The target is a helicase associated domain-containing protein from Streptomycetaceae: MQPLQAPSPTPAAGRAAKGPSKASQAFQRGLAALTQYIAREGHHRVPRSHTEQITVEGEVTPVRLGVFMSNTKQRRDKLGDPQRAALRELGIEWA

The starting nanobody, numbered sequentially along the chain: QVQLVESGGGLVQAGGSLTLSCVASGRTVRFPAMGWFRQAPGKEREFVAAISRLGGRTNYADSVKGRFTISRDDAKNTVYLQMNSLKPEETAVYYCAASVFFDYTPNEKYYQYWGQGTQVTVSS

Here is the predicted structure of the unmutated complex.
């Protein structure tokens, strides 16, 4: 199984950032898709088959959000602290 | 739908101060990052400041460091930009923007939600 990958060229605290790993990029895209879904729907009950379209640098990018949610929950014991914090900020209680 | 609404713009003398506000309406989501961009006449829109929700990290364009402060009131779903020691070249339309990405970026292409802008005019 491969985690969802998302690009996240984020310059924290104004530093020039090194490119993120593919796994980190996939997770960031999953978080972005979840954020957008909640912004639209008002809840985080994502159907398993749901695909969410997000825009990354002007390009529409599909994210299999239902799969992301299922896989992330199944592997929740392997989440790092920043990933747990992000999910908790979005109201994901099992994180 | 989510809307971002700016307020607080206006006319101010050089050296003066203004506070801009941006209210995010339309539900319970709290965007991971919010920020301010500005566009002066005849110029490209440029990054001013951003604040991330996790950790409250802030970032500023070099031209405004030490004079501008971004802050967030999560209970009001509002982001503020305190602008001190304003200069005439900071005359611009200021736009609030929100990102679904959890890390700050100065690249406007990472912001999916935009307000309509508020005019700030700094007179000599």
């Amino acid at each position: 199984m491969q985690p969802l990958q998302a690009p996240s060229p984020t310059p924290a605290a104004g530093r020039a950032a090194k490119g993120p790993s593919k796994a980190s990029q996939a997770f960031q895209r999953g978080l972005a898709a979840l954020t957008q879904y909640i912004a639209r729907e008002g809840h985080h009950r994502v159907p398993r088959s749901h695909t969410e379209q997000i825009t990354v640098e002007g390009e529409v990018t599909p994210v299999r959000l239902g799969v992301f949610m299922s896989n992330t929950k199944q592997r929740r014991d392997k989440l790092g602290d920043p990933q747990r914090a992000a999910l908790r900020e979005l109201g994901i209680e099992w994180a | 739908q989510v809307q971002l609404v700016e307020s607080g713009g206006g006319l101010v003398q050089a050296g003066g101060s203004l506070t801009l506000s941006c209210v995010a309406s339309g539900r319970t989501v709290r965007f991971p990052a919010m920020g301010w961009f500005r566009q002066a006449p005849g110029k490209e829109r440029e990054f001013v400041a951003a604040i991330s929700r996790l950790g409250g990290r802030t970032n500023y364009a070099d031209s405004v460091k030490g004079r501008f402060t971004i802050s967030r009131d999560d209970a009001k779903n509002t982001v503020y930009l305190q602008m001190n020691s304003l200069k005439p070249e900071e005359t611009a339309v200021y736009y609030c923007a929100a990102s679904v990405f959890f890390d700050y970026t100065p690249n406007e292409k990472y912001y999916q939600y935009w307000g309509q802008g508020t005019q700030v005019t700094v007179s000599s």

Every structure and outcome here is a computed prediction, with no binding measurement behind it.

What does V100L, in the binder's CDR3, do to the starting design?

Result: Predicted affinity falls. Leucine meets the same helical target residues as valine: Ala32, Thr35 and Gln36. The pose shifts, however, and binder Val2 and Phe31 lose target Ala39 while Phe101 picks up target Gln28 and Arg29. The longer side chain probably fits only by displacing the binder.

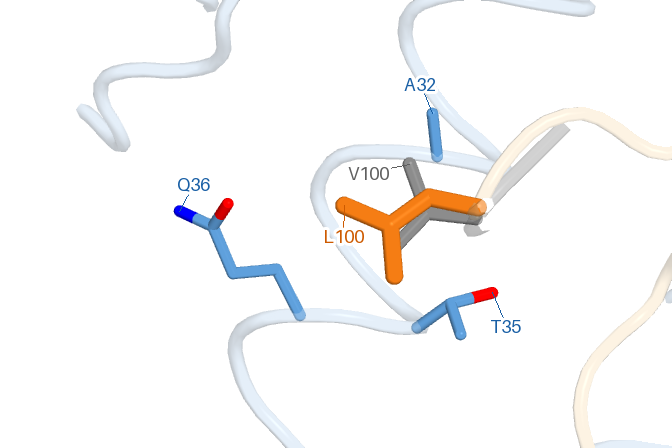
V100L beside target Ala32, Thr35 and Gln36, with the old side chain gray, the new one orange and the target blue. Only one of the repeated predictions is pictured each time, with dashes for its possible hydrogen bonds; the discussion ignores those that don't recur across predictions.

How does L54F/Y104R, spanning CDR2 and CDR3, compare with the same reference?

Result: The variant is expected to be a much weaker binder, and it cannot be placed reliably on the target. In the reference, Leu54 rests against target Ala85, Ala86 and Glu89, while Tyr104 has no consistent partner. Crowding by phenylalanine is plausible, but the new charge could also matter.

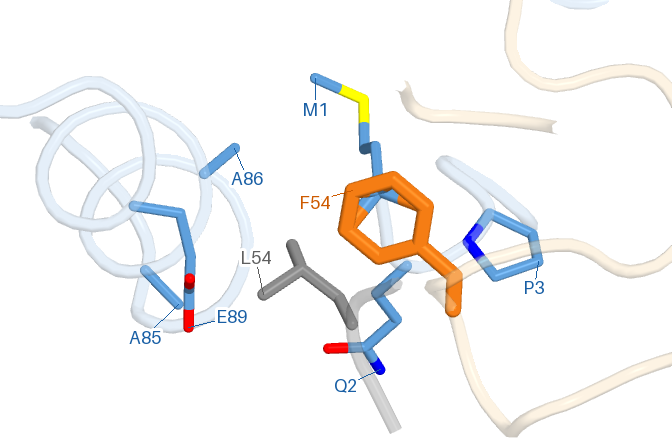
L54F with target Ala85, Ala86 and Glu89.

What happens with R57Y/F102V?

Result: The pair is predicted to be strongly deleterious, again leaving the pose uncertain. Binder Arg57 in CDR2 makes no lasting contact, whereas Phe102 in CDR3 lies on a hydrophobic patch of target Leu31, Ala86 and Leu90. Valine may be too short to cover it, though neither swap is tested alone.

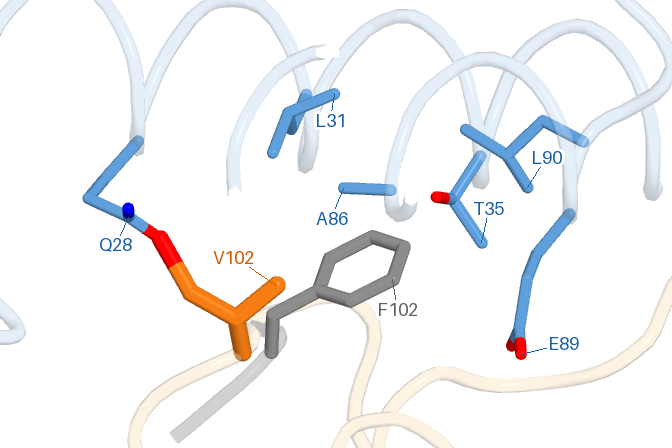
F102V among target Leu31, Ala86 and Leu90.

Suppose the binder takes F31L/Y104W, in CDR1 and CDR3?

Result: Predicted affinity rises, and this variant becomes the reference. Where Phe31 lay against target Ala39, leucine only brushes target Thr35, and Trp104 grazes target Pro3 and Gln5. Binder Tyr110 gains target Val56, while Val2 loses Ala39. These light contacts do not clearly explain the gain or say which swap provides it.

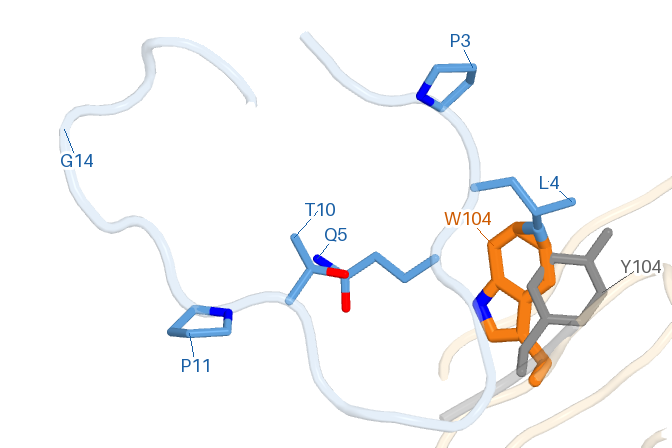
Y104W near target Pro3, Leu4 and Gln5.

Starting from there, what is the effect of T28R/P106A?

Result: Predicted affinity drops sharply. Binder Thr28 in CDR1 hydrogen-bonds to the target backbone at Ile38 and Ala39, near a helix end, and sits against Gly42. Arginine merely skims Gly42. Binder Arg27 gains a bond to target Glu41's backbone, but Tyr110 loses target Val56. Position 106 has no steady contact either way, although removing proline could loosen CDR3.

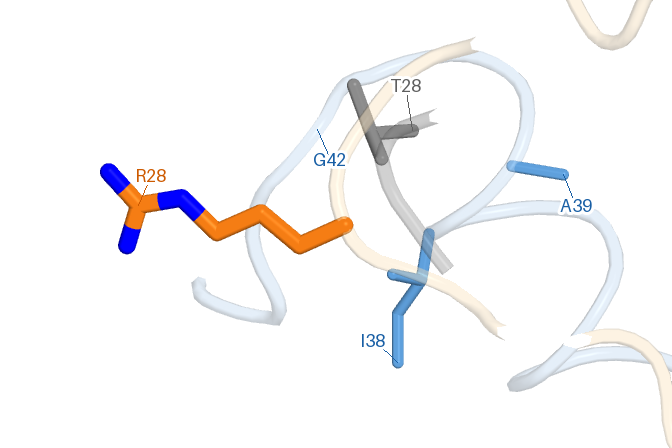
T28R beside target Ile38, Ala39 and Gly42.

Where does R30W/K109L lead?

Result: A far weaker binder is expected, with no dependable pose. In the reference, Arg30 in CDR1 forms a salt bridge with target Glu89, and Lys109 in CDR3 leans on target Glu57. Both swaps remove a positive charge beside an acidic residue, which may account for the loss.

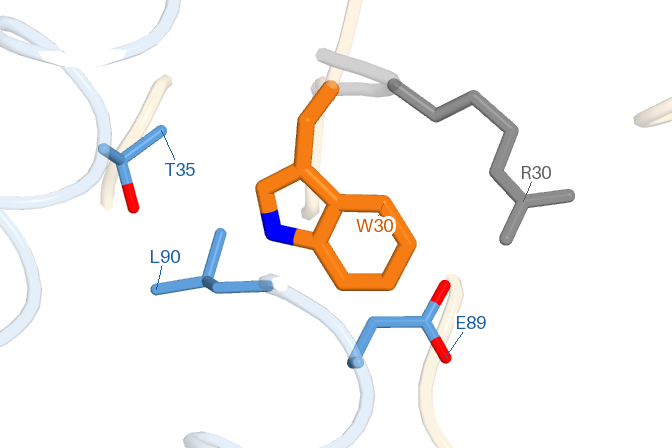
R30W, overlaid on the reference pose, with target Thr35, Glu89 and Leu90.

What about N107K alone, in CDR3?

Result: This swap is predicted to be beneficial and joins the reference. Asn107 only grazes target Glu57, and lysine has no consistent partner. Elsewhere, binder Phe101 gains target Val56 as Tyr110 loses it, and Asp103 settles against target Gln28. The benefit may be indirect, through loop arrangement or longer-range attraction to Glu57.

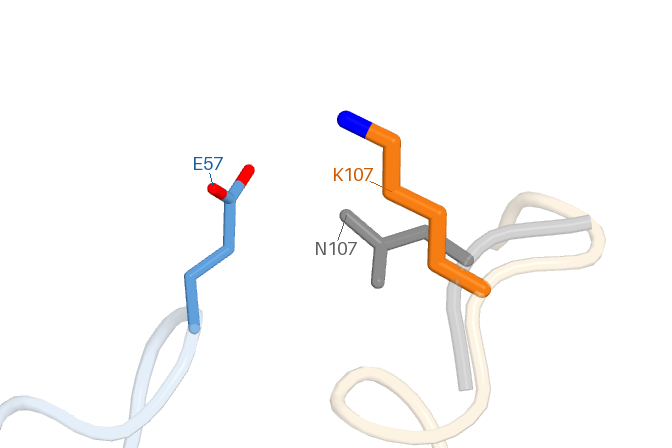
N107K and target Glu57.

How does the binder respond to F101E/K109R, both in CDR3?

Result: Predicted affinity falls steeply, and no convincing pose emerges. Phe101 normally covers target Ala32 and the strand residues Ile54 and Val56, a nonpolar surface ill suited to glutamate. Arginine keeps the charge of Lys109 beside target Glu57, so F101E is the likelier cause, though it is not isolated.

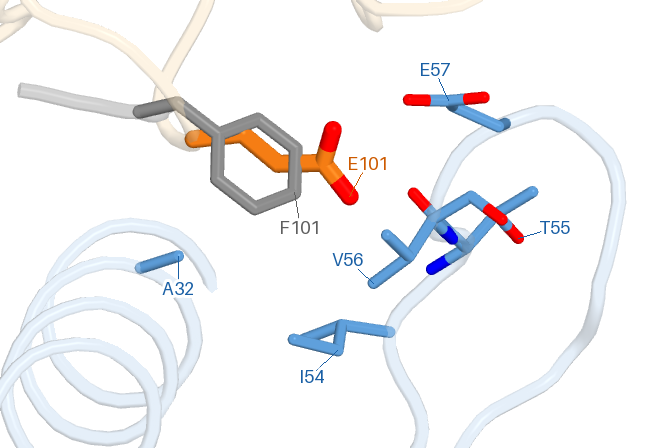
F101E, overlaid on the reference pose, with target Ala32, Ile54 and Val56.

What follows from R53G/L54F, two neighbors in CDR2?

Result: The combination is predicted to be highly deleterious. Glycine gives up the salt bridge from Arg53 to target Glu89. The binder adopts a different pose, with Phe54 on target Ala86, Glu89 and Leu90, whereas Leu54 sat on Ala85. The ring's new contacts apparently cannot make up for the changes around it.

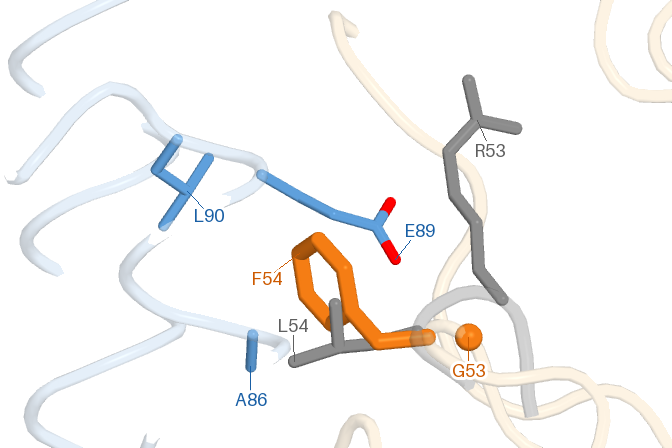
R53G/L54F by target Ala86, Glu89 and Leu90, with the old binder overlaid on the new pose.

Both side chains shrink in T28A/L31V; how does that play out?

Result: The variant is expected to bind more weakly. In this reference, binder Thr28 only brushes target Ile38 and Gly42. Alanine rests on Ile38, and Val31 grazes target Thr35 just as leucine does. Binder Arg27 even adds a bond to target Arg40's backbone and contact with Gly42, so the contacts leave the decline unexplained.

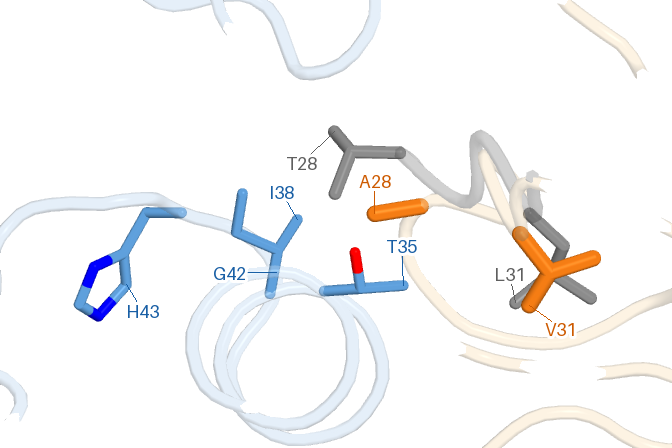
T28A/L31V with target Thr35, Ile38 and Gly42.

What does R30W do when paired as R30W/Y113F?

Result: Here predicted affinity falls a long way. Binder Arg30, which in this reference hydrogen-bonds to target Glu89's backbone, gives way to a tryptophan that also bonds to Glu89 and lies against it and Leu90. Yet the pose shifts, and binder Phe102 loses Glu89. In CDR3, Phe113 lacks tyrosine's light touch on target Gln36 and Ala39. Tryptophan's bulk or lack of charge may be responsible.

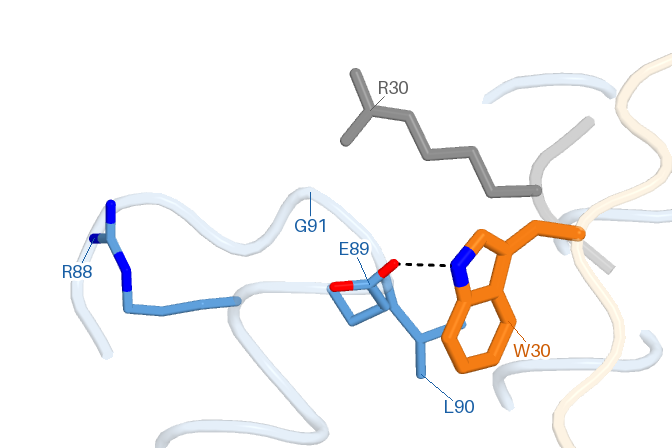
R30W beside target Glu89 and Leu90.

And if the swaps are R30L/L54F?

Result: Much weaker binding is predicted, without a trustworthy pose. Leucine's side chain cannot replace Arg30's hydrogen bond to the target backbone at Glu89, and phenylalanine enlarges the residue facing target Ala85. Every variant that replaces Arg30 or carries Phe54 fares badly, but always with another swap, so the blame remains shared.

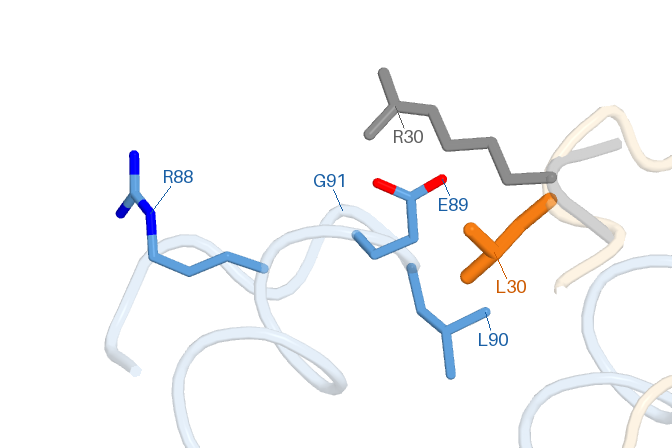
R30L, overlaid on the reference pose, near target Glu89 and Leu90.

What does L54N by itself reveal?

Result: The swap is predicted to be deleterious. Binder Leu54's contact with target Ala85 disappears, and asparagine only skims target Glu89, although binder Arg53 gains a bond to that residue's backbone. Together with the phenylalanine variants, this suggests a preference for a medium-sized hydrophobic side chain.

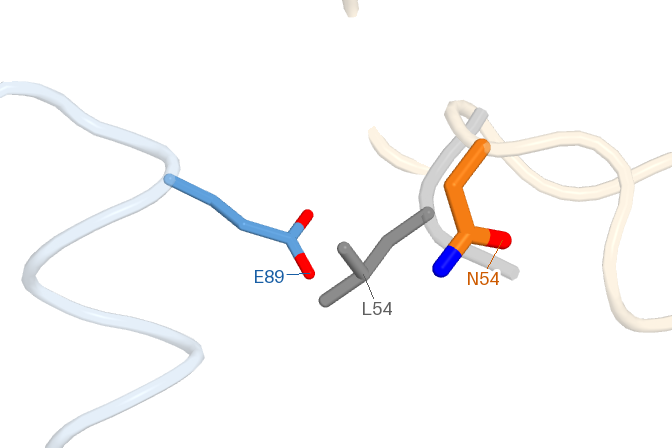
L54N near target Glu89, with the old binder overlaid on the new pose.

How does CDR1 take L31P?

Result: Predicted affinity plunges. Only leucine's faint contact with target Thr35 is lost, while binder Gln1 and Arg27 gain hydrogen bonds to the target backbone at Ala39 and Arg40, respectively. The contacts do not explain so large a fall. Proline, placed directly before binder Pro32, may constrain the loop unfavorably.

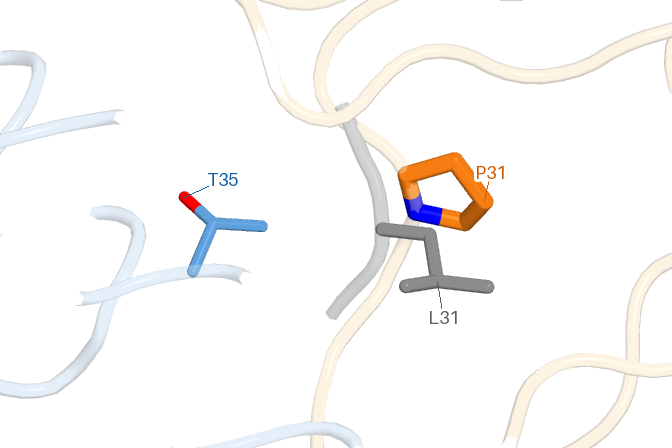
L31P and target Thr35.

What comes of T28H/K109S?

Result: A stronger binder is expected, and both swaps enter the reference. Where Thr28 only brushes the target, histidine sits against Gly42 and hydrogen-bonds to its backbone, and binder Arg27 also meets Gly42. Ser109 just grazes target Glu57 and Gly58, and Tyr110 loses Glu57. A firmer hold on the Gly42 loop may outweigh the looser one at Glu57, but the swaps are not separated. Lys109's charge is evidently dispensable here.

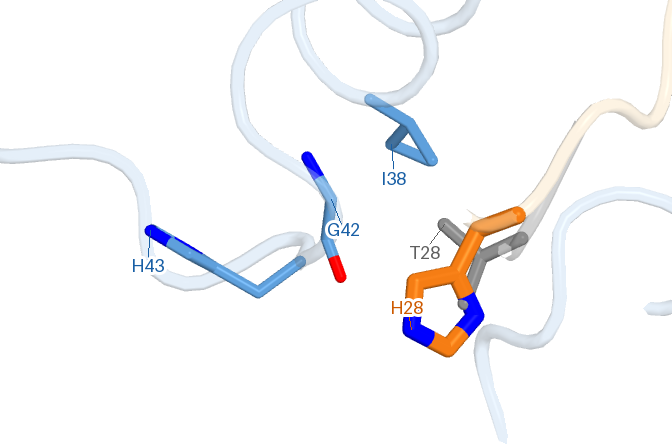
T28H beside target Ile38, Gly42 and His43.

What does R27Q/T105N, in CDR1 and CDR3, change?

Result: Predicted affinity declines, and the reference stands. Gln27 gives up arginine's contact with target Gly42 and only grazes Ala39, while Asn105 loses threonine's slight touch on target Met1. The pose shifts: binder Val29 gains target Ile38 and Ala39, and Leu54 gains Ala86, but Phe101 loses Val56 and Asp103 loses Gln28. Those CDR3 contacts may be worth more than their replacements.

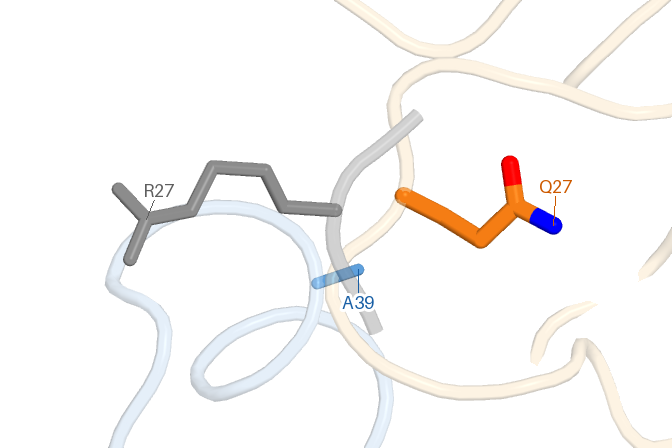
R27Q near target Ala39, with the old binder overlaid on the new pose.

The best design overall carries T28H/F31L/Y104W/N107K/K109S and is expected to be a much stronger binder than the start, with a confidently modelled interface: QVQLVESGGGLVQAGGSLTLSCVASGRHVRLPAMGWFRQAPGKEREFVAAISRLGGRTNYADSVKGRFTISRDDAKNTVYLQMNSLKPEETAVYYCAASVFFDWTPKESYYQYWGQGTQVTVSS

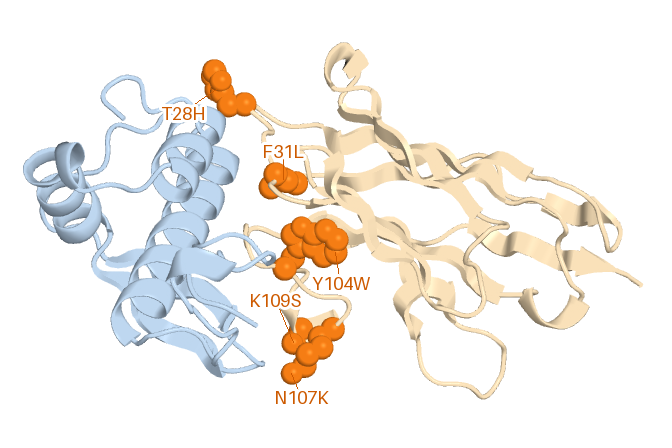
The final complex, with the target pale blue, the binder pale orange and side chains that differ from the start as orange spheres.

What, then, does this target want? The predictions favor a hydrophobic center in the binder's CDR3: compact Val100 on target Ala32, Thr35 and Gln36, aromatic Phe101 on Ala32, Ile54 and Val56, and aromatic Phe102 on Leu31, Ala86 and Leu90. Beside them, binder Asp103 forms a backbone hydrogen bond with target Gln28.

On one flank, they favor keeping binder Arg30 and Arg53 as polar partners for target Glu89, with Leu54 against target Ala85. On the other, they favor binder Arg27 and a hydrogen-bonding His28 at target Gly42. Binder Leu31, Trp104, Lys107 and Ser109 belong to the preferred combination despite little direct contact.

Single swaps argue against leucine at binder position 100, asparagine at 54 and proline at 31. Paired swaps caution, less conclusively, against a charge at 101, a small residue at 102, phenylalanine at 54, arginine at 28 and removing the arginines near Glu89. New contacts are not enough on their own, since every variant that moves the pose is predicted to bind more weakly.